Nanobody substitutions against the antiterminator LoaP

An arginine on a strand of LoaP, an antiterminator from Lachnospiraceae, stands out at this site: in the starting model, the nanobody's CDR3 loop hydrogen-bonds to its backbone. A neighbouring helix meets CDR2. All structures and outcomes here are computed, with no assay behind them.

Target, possibly a single domain: MWYVMQVVSGQENRTVLLIEKMVSKEIVESCFIPMRRLRKKYQGVWHEVREKLFPGYVFMITDHPQSLYEELKGIPALTKILGRWGEYFTPLSETDVQMIKKLKNKTLDSGISEVEISQIAVEEGEQIKILSGPLKNFKGQIRKINLHKRIAEVEMEFMGSKSVVYLGIEMVDKE

Starting nanobody: EVQLVESGGGVVQPGGSLRLSCVASRITIFGEFSAWYRQTPGNQRDWLATIIGEDLTAYADSVKGRFTVSRDNAKNTVYLQMNSLRPEDTALYYCRDEVYVYWGQGTLVTVSS

Co-folded model of the target and the binder:
Amino acid sequence: MWYVMQVVSGQENRTVLLIEKMVSKEIVESCFIPMRRLRKKYQGVWHEVREKLFPGYVFMITDHPQSLYEELKGIPALTKILGRWGEYFTPLSETDVQMIKKLKNKTLDSGISEVEISQIAVEEGEQIKILSGPLKNFKGQIRKINLHKRIAEVEMEFMGSKSVVYLGIEMVDKE
Amino acid sequence: EVQLVESGGGVVQPGGSLRLSCVASRITIFGEFSAWYRQTPGNQRDWLATIIGEDLTAYADSVKGRFTVSRDNAKNTVYLQMNSLRPEDTALYYCRDEVYVYWGQGTLVTVSS
């Protein structure tokens, strides 16, 4: 079953590493941080970077949520970086779990999970065609394509709230 | 594209030491998470070491006690100190960071008599 825990923003990687070092795999099956790939302009140059998709949240898969919670409370290094909200595991609904799976993230290193840049083309009449990538799974949820910022605004319901999640895009010239 | 640049590789005898360095090619921003990997021909890249911030480290069993990862925030550089090198440490060495997507060229380490 999937859970999310709130941590102090910027402490997500420490949390994952400490859980992986100090909590048995019998208690926690998986612990990860969803990331997105996108292009950003820095000092006049575009480059591809990673950003946290849900800052301040660590995702966990466990069948023993109470045991995991008690283990985490017993780790002094974690108690210093958990925020007031880090005392809760919030169960993810099946809808939340399926939404995360539709992002088609790939697990890389030490619980890093990333959502790739979608490739798009602008066709005749300014129509947008999604050529590849995770946006293909969200077509009816796309609110806006921002070519200037190289992002798509995707409406999602996550943890009972509607929000706009930004996903990276890249325009590919039509040949 | 901005990419990471690895350096400090070379040829060394068994039991020797090398210090590898990692910087970004155009910008000096590193994320909190950085890591070192190595790759031999025909194989996947193997994880070796991770550093988070300046003080939280983790190592693969094959290098634990011999390799030390560190970070110098004043120089925006991540290091891998490799001691007690063995012939099986011969590989192309890469760094990674949470911000930068693409692999660099790597730096070659050869351990032989």
């Amino acid at each position: 079953m999937w859970y999310v825990m709130q941590v102090v923003s910027g402490q997500e990687n420490r949390t994952v590493l400490l859980i992986e070092k100090m909590v048995s795999k019998e208690i926690v099956e998986s612990c990860f941080i969803p990331m997105r790939r996108l292009r950003k302009k820095y000092q006049g140059v575009w480059h591809e970077v990673r950003e946290k998709l849900f800052p301040g949240y660590v995702f966990m898969i466990t069948d023993h949520p109470q045991s995991l919670y008690e283990e985490l409370k017993g780790i002094p290094a974690l108690t210093k970086i958990l925020g007031r909200w880090g005392e809760y595991f919030t169960p993810l609904s099946e809808t939340d779990v399926q939404m995360i799976k539709k992002l088609k993230n790939k697990t890389l290193d030490s619980g890093i999970s990333e959502v790739e840049i979608s490739q798009i083309a602008v066709e005749e009449g300014e129509q947008i065609k999604i050529l590849s990538g995770p946006l293909k799974n969200f077509k009816g949820q796309i609110r806006k394509i921002n070519l200037h910022k190289r992002i798509a605004e995707v409406e999602m319901e996550f943890m009972g709230s509607k929000s706009v999640v930004y996903l990276g895009i890249e325009m590919v010239d039509k040949e | 594209e901005v990419q990471l640049v690895e350096s400090g590789g070379g040829v060394v005898q068994p039991g020797g030491s090398l210090r590898l360095s990692c910087v970004a090619s155009r910008i000096t921003i590193f994320g909190e998470f950085s890591a070192w990997y190595r790759q031999t021909p025909g194989n996947q890249r193997d994880w070796l070491a991770t550093i988070i911030g300046e003080d939280l480290t983790a190592y693969a069993d094959s290098v634990k006690g011999r390799f030390t990862v560190s970070r110098d925030n004043a120089k925006n550089t991540v290091y891998l100190q490799m001691n007690s090198l063995r012939p099986e440490d011969t590989a192309l060495y890469y760094c990674r960071d949470e911000v930068y997507v693409y692999w660099g060229q790597g730096t070659l380490v050869t351990v032989s008599s």

Numbering runs sequentially along each chain, not by an antibody scheme. Substitutions are always in the nanobody, and each variant is compared with the working design, the best so far.

Carrying G to Y at position 53, V to P at position 99 and V to R at position 101, the modelled complex appears far less stable than the working design. In CDR2, G53 only grazes target R14. In CDR3, V99 pairs backbones with target R50, and V101 packs against target R37, E48, V49 and R50. Proline lacks a backbone NH and could disrupt the pairing, but the variant cannot be placed reliably and no single substitution can be blamed.

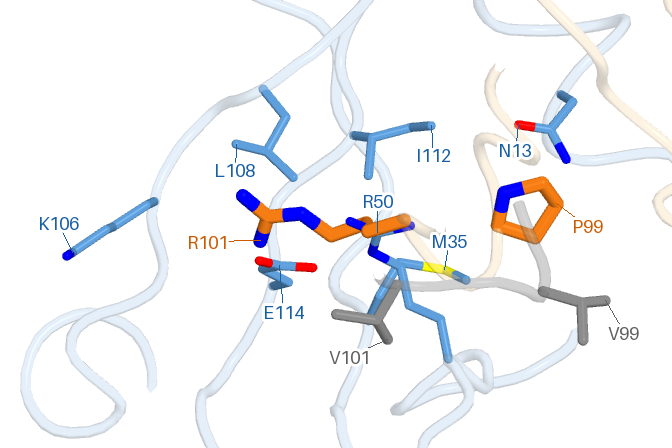
V to R at position 101 and V to P at position 99, overlaid on the earlier pose near target M35, R50 and L108, with old side chains gray, new ones orange and target residues blue. Only one of the repeated predictions is pictured each time, with dashes for its possible hydrogen bonds; the description keeps to bonds found in a majority of the models.

As a result of I to Q at position 27, predicted affinity is lost. This CDR1 isoleucine packs against target Y42, and a polar amide may suit that aromatic ring less well. The variant's pose is too uncertain to confirm this.

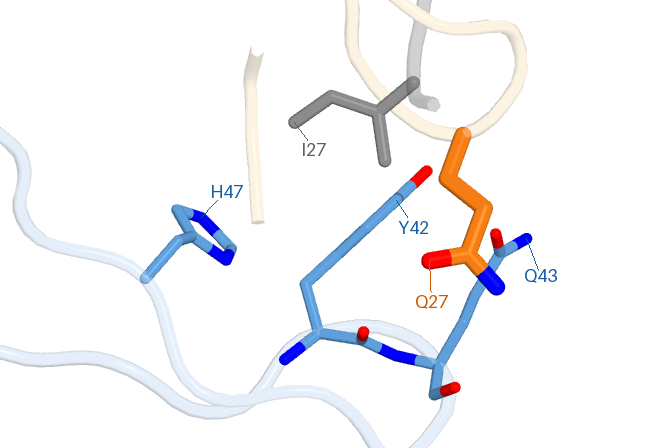
I to Q at position 27, overlaid on the earlier pose beside target Y42, Q43 and H47.

The combined effect of I to Q at position 27, L to Y at position 56 and V to K at position 101 on predicted binding is strongly negative. In CDR2, L56 lies against R14, L17 and L18 of the target helix. Hydrocarbon side chains give way to more polar ones throughout, and no dependable pose emerges. The drop exceeds that with Q27 alone, so the other substitutions probably contribute.

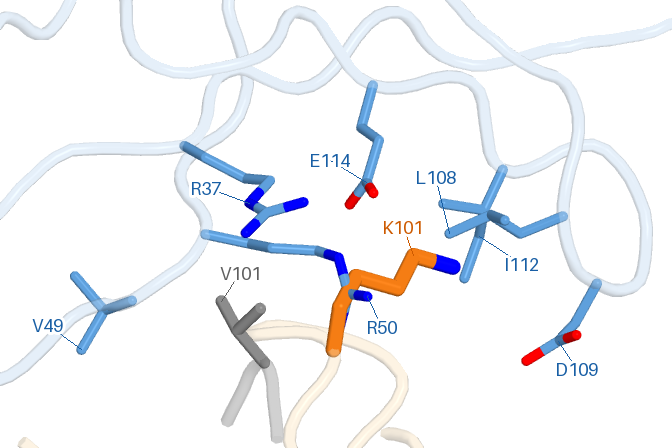
V to K at position 101, overlaid on the earlier pose near target R37, V49 and R50.

A variant with I to M at position 27, I to K at position 52 and Y to L at position 102 is predicted to bind far less strongly than the working design. In CDR2, I52 rests on target N13, R14 and L17, where lysine would bring positive charge close to an arginine. Leucine also cannot make the hydrogen bond from CDR3's Y102 to target E48. Either could matter, as could M27, but the binding mode is unresolved.

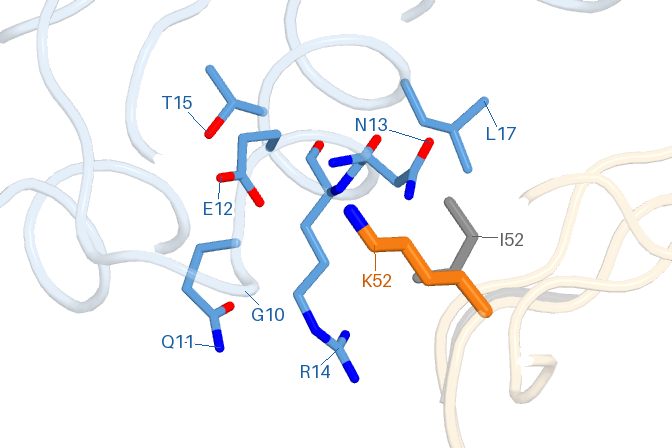
I to K at position 52, overlaid on the earlier pose near target N13, R14 and L17.

If the binder acquires V to G at position 101, the complex is expected to be much less stable. Glycine removes the side chain that packs among target R37, E48, V49 and R50, and makes the backbone more flexible. The model finds no convincing placement, which suggests that this valine anchors CDR3.

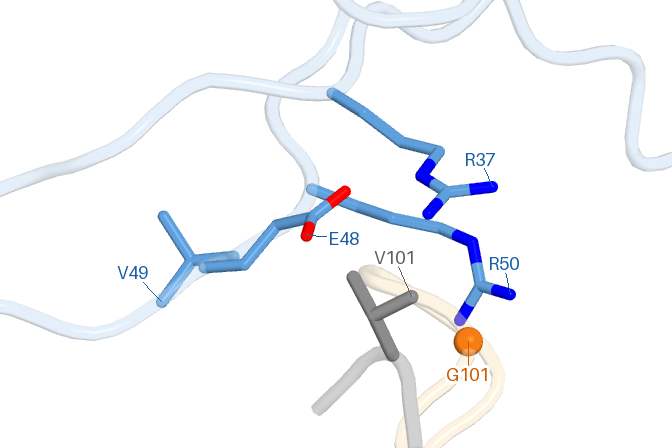
V to G at position 101, overlaid on the earlier pose with target R37, E48, V49 and R50.

With Y to F at position 102, predicted binding is severely impaired. Y102 both packs against target E48 and hydrogen-bonds to it. Phenylalanine keeps the ring and lacks only the hydroxyl, so that group is probably important, although there is no reliable pose to inspect.

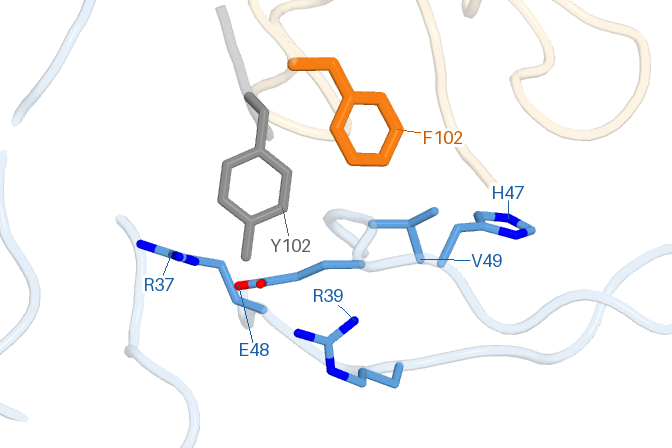
Y to F at position 102, overlaid on the earlier pose near target R37, H47 and E48.

Carrying E to K at position 98, the complex appears much less stable in the prediction. This CDR3 glutamate hydrogen-bonds to target N13 and forms a salt bridge with target K52. Reversing its charge would turn attraction into repulsion, a likely reason why the variant has no well-defined pose.

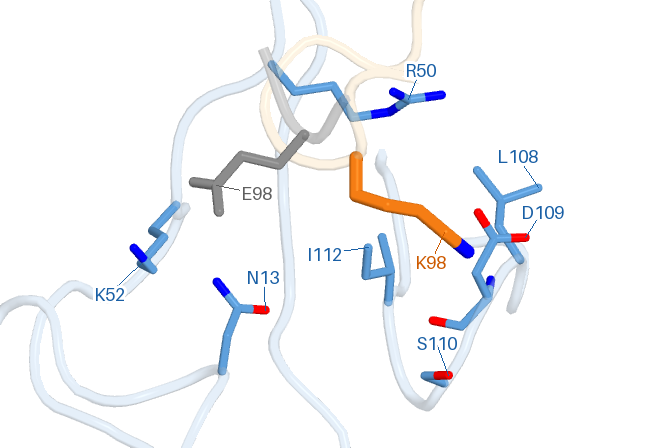
E to K at position 98, overlaid on the earlier pose near target N13, R50 and K52.

Following I to V at position 52, predicted affinity is gained. Valine keeps the packing against target N13, R14 and L17, and binder T50 now reaches target L17 too. Being one carbon smaller, while still branched and nonpolar, it may let CDR2 settle closer to the helix. V52 enters the working design.

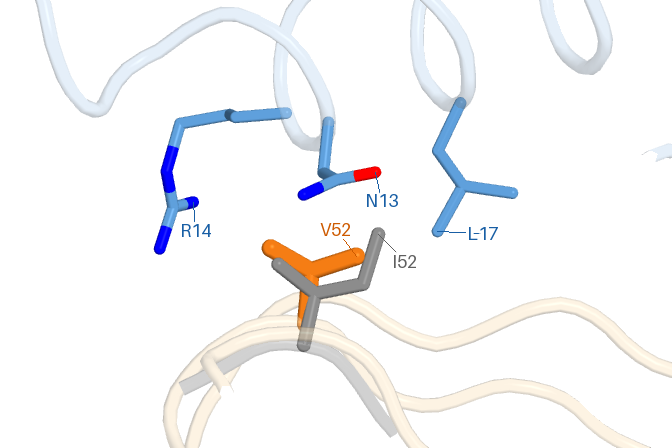
I to V at position 52, with target N13, R14 and L17.

The effect of Y to H at position 100 on computed binding is positive. Both residues hydrogen-bond to target R50 through their own backbone, and neither side chain makes a steady contact with the target. The contacts therefore do not explain the gain. H100 is carried forward.

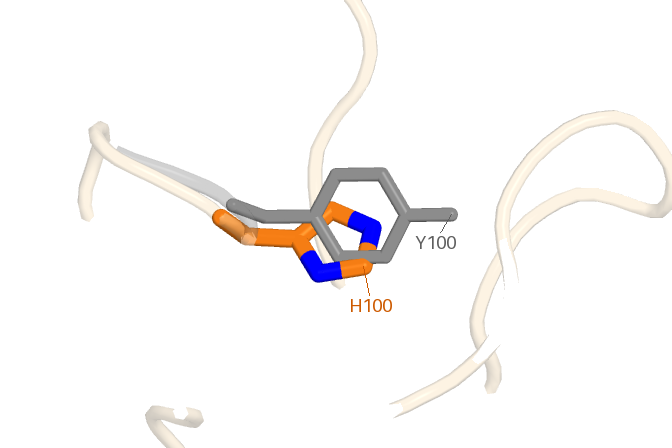
Y to H at position 100, with no target residue near enough to draw.

The variant combining E to D at position 32, F to R at position 33 and V to Y at position 99 is predicted to bind more strongly than the working design. In CDR1, E32 hydrogen-bonds to target N13 and forms a salt bridge with target K52, but also sits near the like-charged target E12. The shorter D32 withdraws from these interactions and only brushes target G10 and N13. R33 keeps phenylalanine's packing on N13 and adds a salt bridge to target E20. Y99, like valine, packs on target V49 and pairs backbones with R50. The new salt bridge and reduced repulsion may both help, but their shares cannot be separated. All three substitutions join the working design.

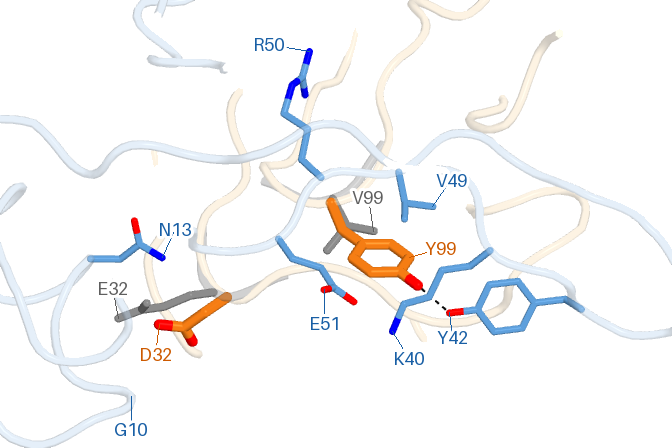
E to D at position 32 and V to Y at position 99, with target G10, N13, V49 and R50.

Should the binder take V to L at position 101, the modelled complex becomes far less stable. Leucine still touches target R37, E48 and R50, but loses V49, and the backbone hydrogen bonds from binder positions 100 and 101 to target R50 disappear. Its greater length and more distant branch point probably push the loop off the strand, so being hydrophobic is not enough here. V101 stays.

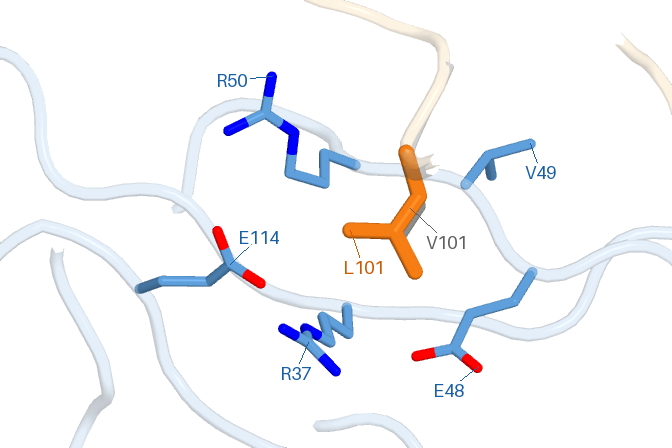
V to L at position 101, with target R37, E48, V49 and R50.

With D to T at position 32, binding is predicted to be greatly impaired. Threonine makes a hydrogen bond to target N13, which aspartate only skims. However, the pose shifts, and packing is lost between binder I27 and target H47 and between binder E98 and target M35. The new bond apparently does not make up for the displacement, and D32 is retained.

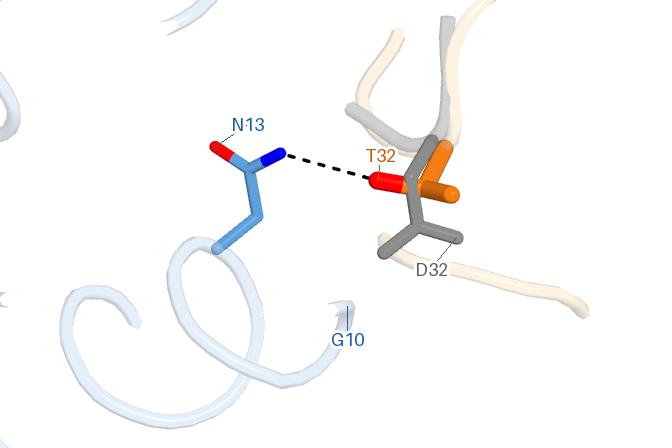
D to T at position 32, with target G10 and N13.

Carrying I to H at position 29, R to K at position 33 and R to F at position 96, the modelled complex appears about as stable as the working design. In CDR1, H29 packs on target Y42, where isoleucine has no lasting contact. In CDR3, F96 removes a positive charge near target R50 and packs on target S110 and I112. K33 keeps touching target N13 but loses the salt bridge to E20. Gains and losses may cancel, and none of these substitutions is adopted.

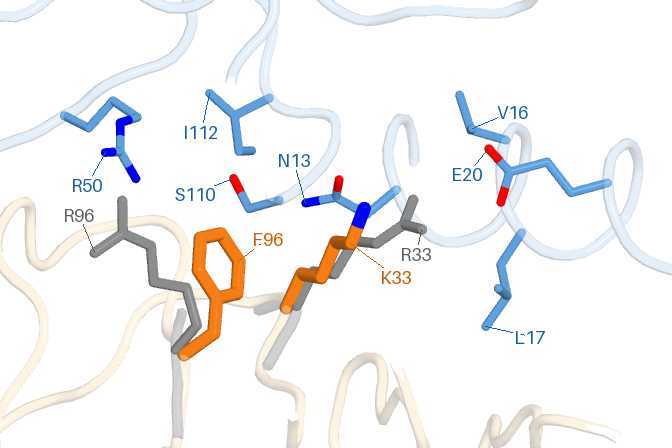
R to F at position 96 and R to K at position 33, with target N13, E20, R50, S110 and I112.

As a result of H to I at position 100, predicted affinity is essentially neither gained nor lost. The backbone hydrogen bond to target R50 persists, while binder I27 loses its packing on target H47. A contact made through the backbone plausibly tolerates different side chains, though it leaves unexplained why tyrosine fares worse. H100 remains.

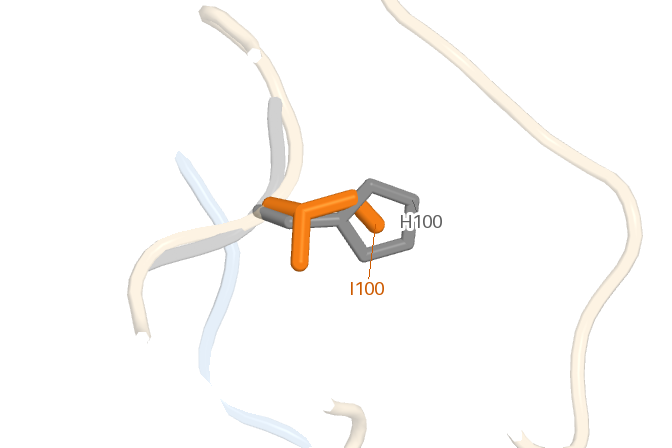
H to I at position 100, with no target residue within drawing range.

The effect of V to K at position 101, made on its own, is strongly negative for predicted binding. Valine's close packing and backbone bond to target R50 give way to a complex that cannot be modelled with confidence. A long, positive side chain is probably a poor fit between target R37 and R50. The working design is unchanged.

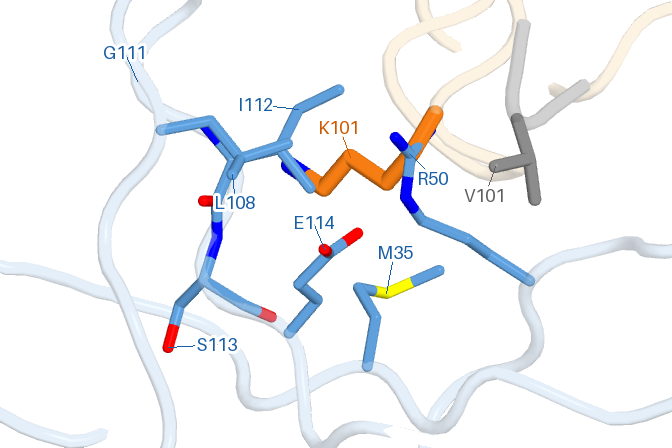
V to K at position 101, overlaid on the earlier pose near target M35, R50 and L108.

The best design overall carries D32, R33, V52, Y99 and H100. It is predicted to bind far better than the starting nanobody, and its interface is modelled with confidence.

Final nanobody: EVQLVESGGGVVQPGGSLRLSCVASRITIFGDRSAWYRQTPGNQRDWLATIVGEDLTAYADSVKGRFTVSRDNAKNTVYLQMNSLRPEDTALYYCRDEYHVYWGQGTLVTVSS

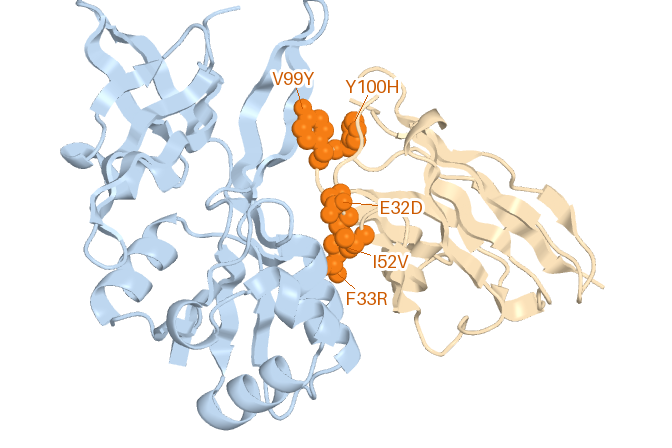
The whole final complex, with the target pale blue, the binder pale orange and side chains that differ from the start as orange spheres.

The predictions favor a CDR3 whose positions 99 to 101 hold backbone hydrogen bonds to target R50. Position 101 needs valine's compact, branched shape, position 98 an acid facing target K52, and position 102 a tyrosine whose hydroxyl can reach target E48. Position 99 accepts valine or tyrosine, and position 100 does similarly well with histidine or isoleucine. Against the target helix, the models favor valine at position 52 and retain leucine at 56. Aspartate at 32 and arginine at 33, the latter reaching target E20, are supported as part of a combination. Isoleucine at 27 suits target Y42.

The predictions argue against glycine, leucine or lysine at 101, charge reversal at 98, loss of the hydroxyl at 102, glutamine at 27 and threonine at 32.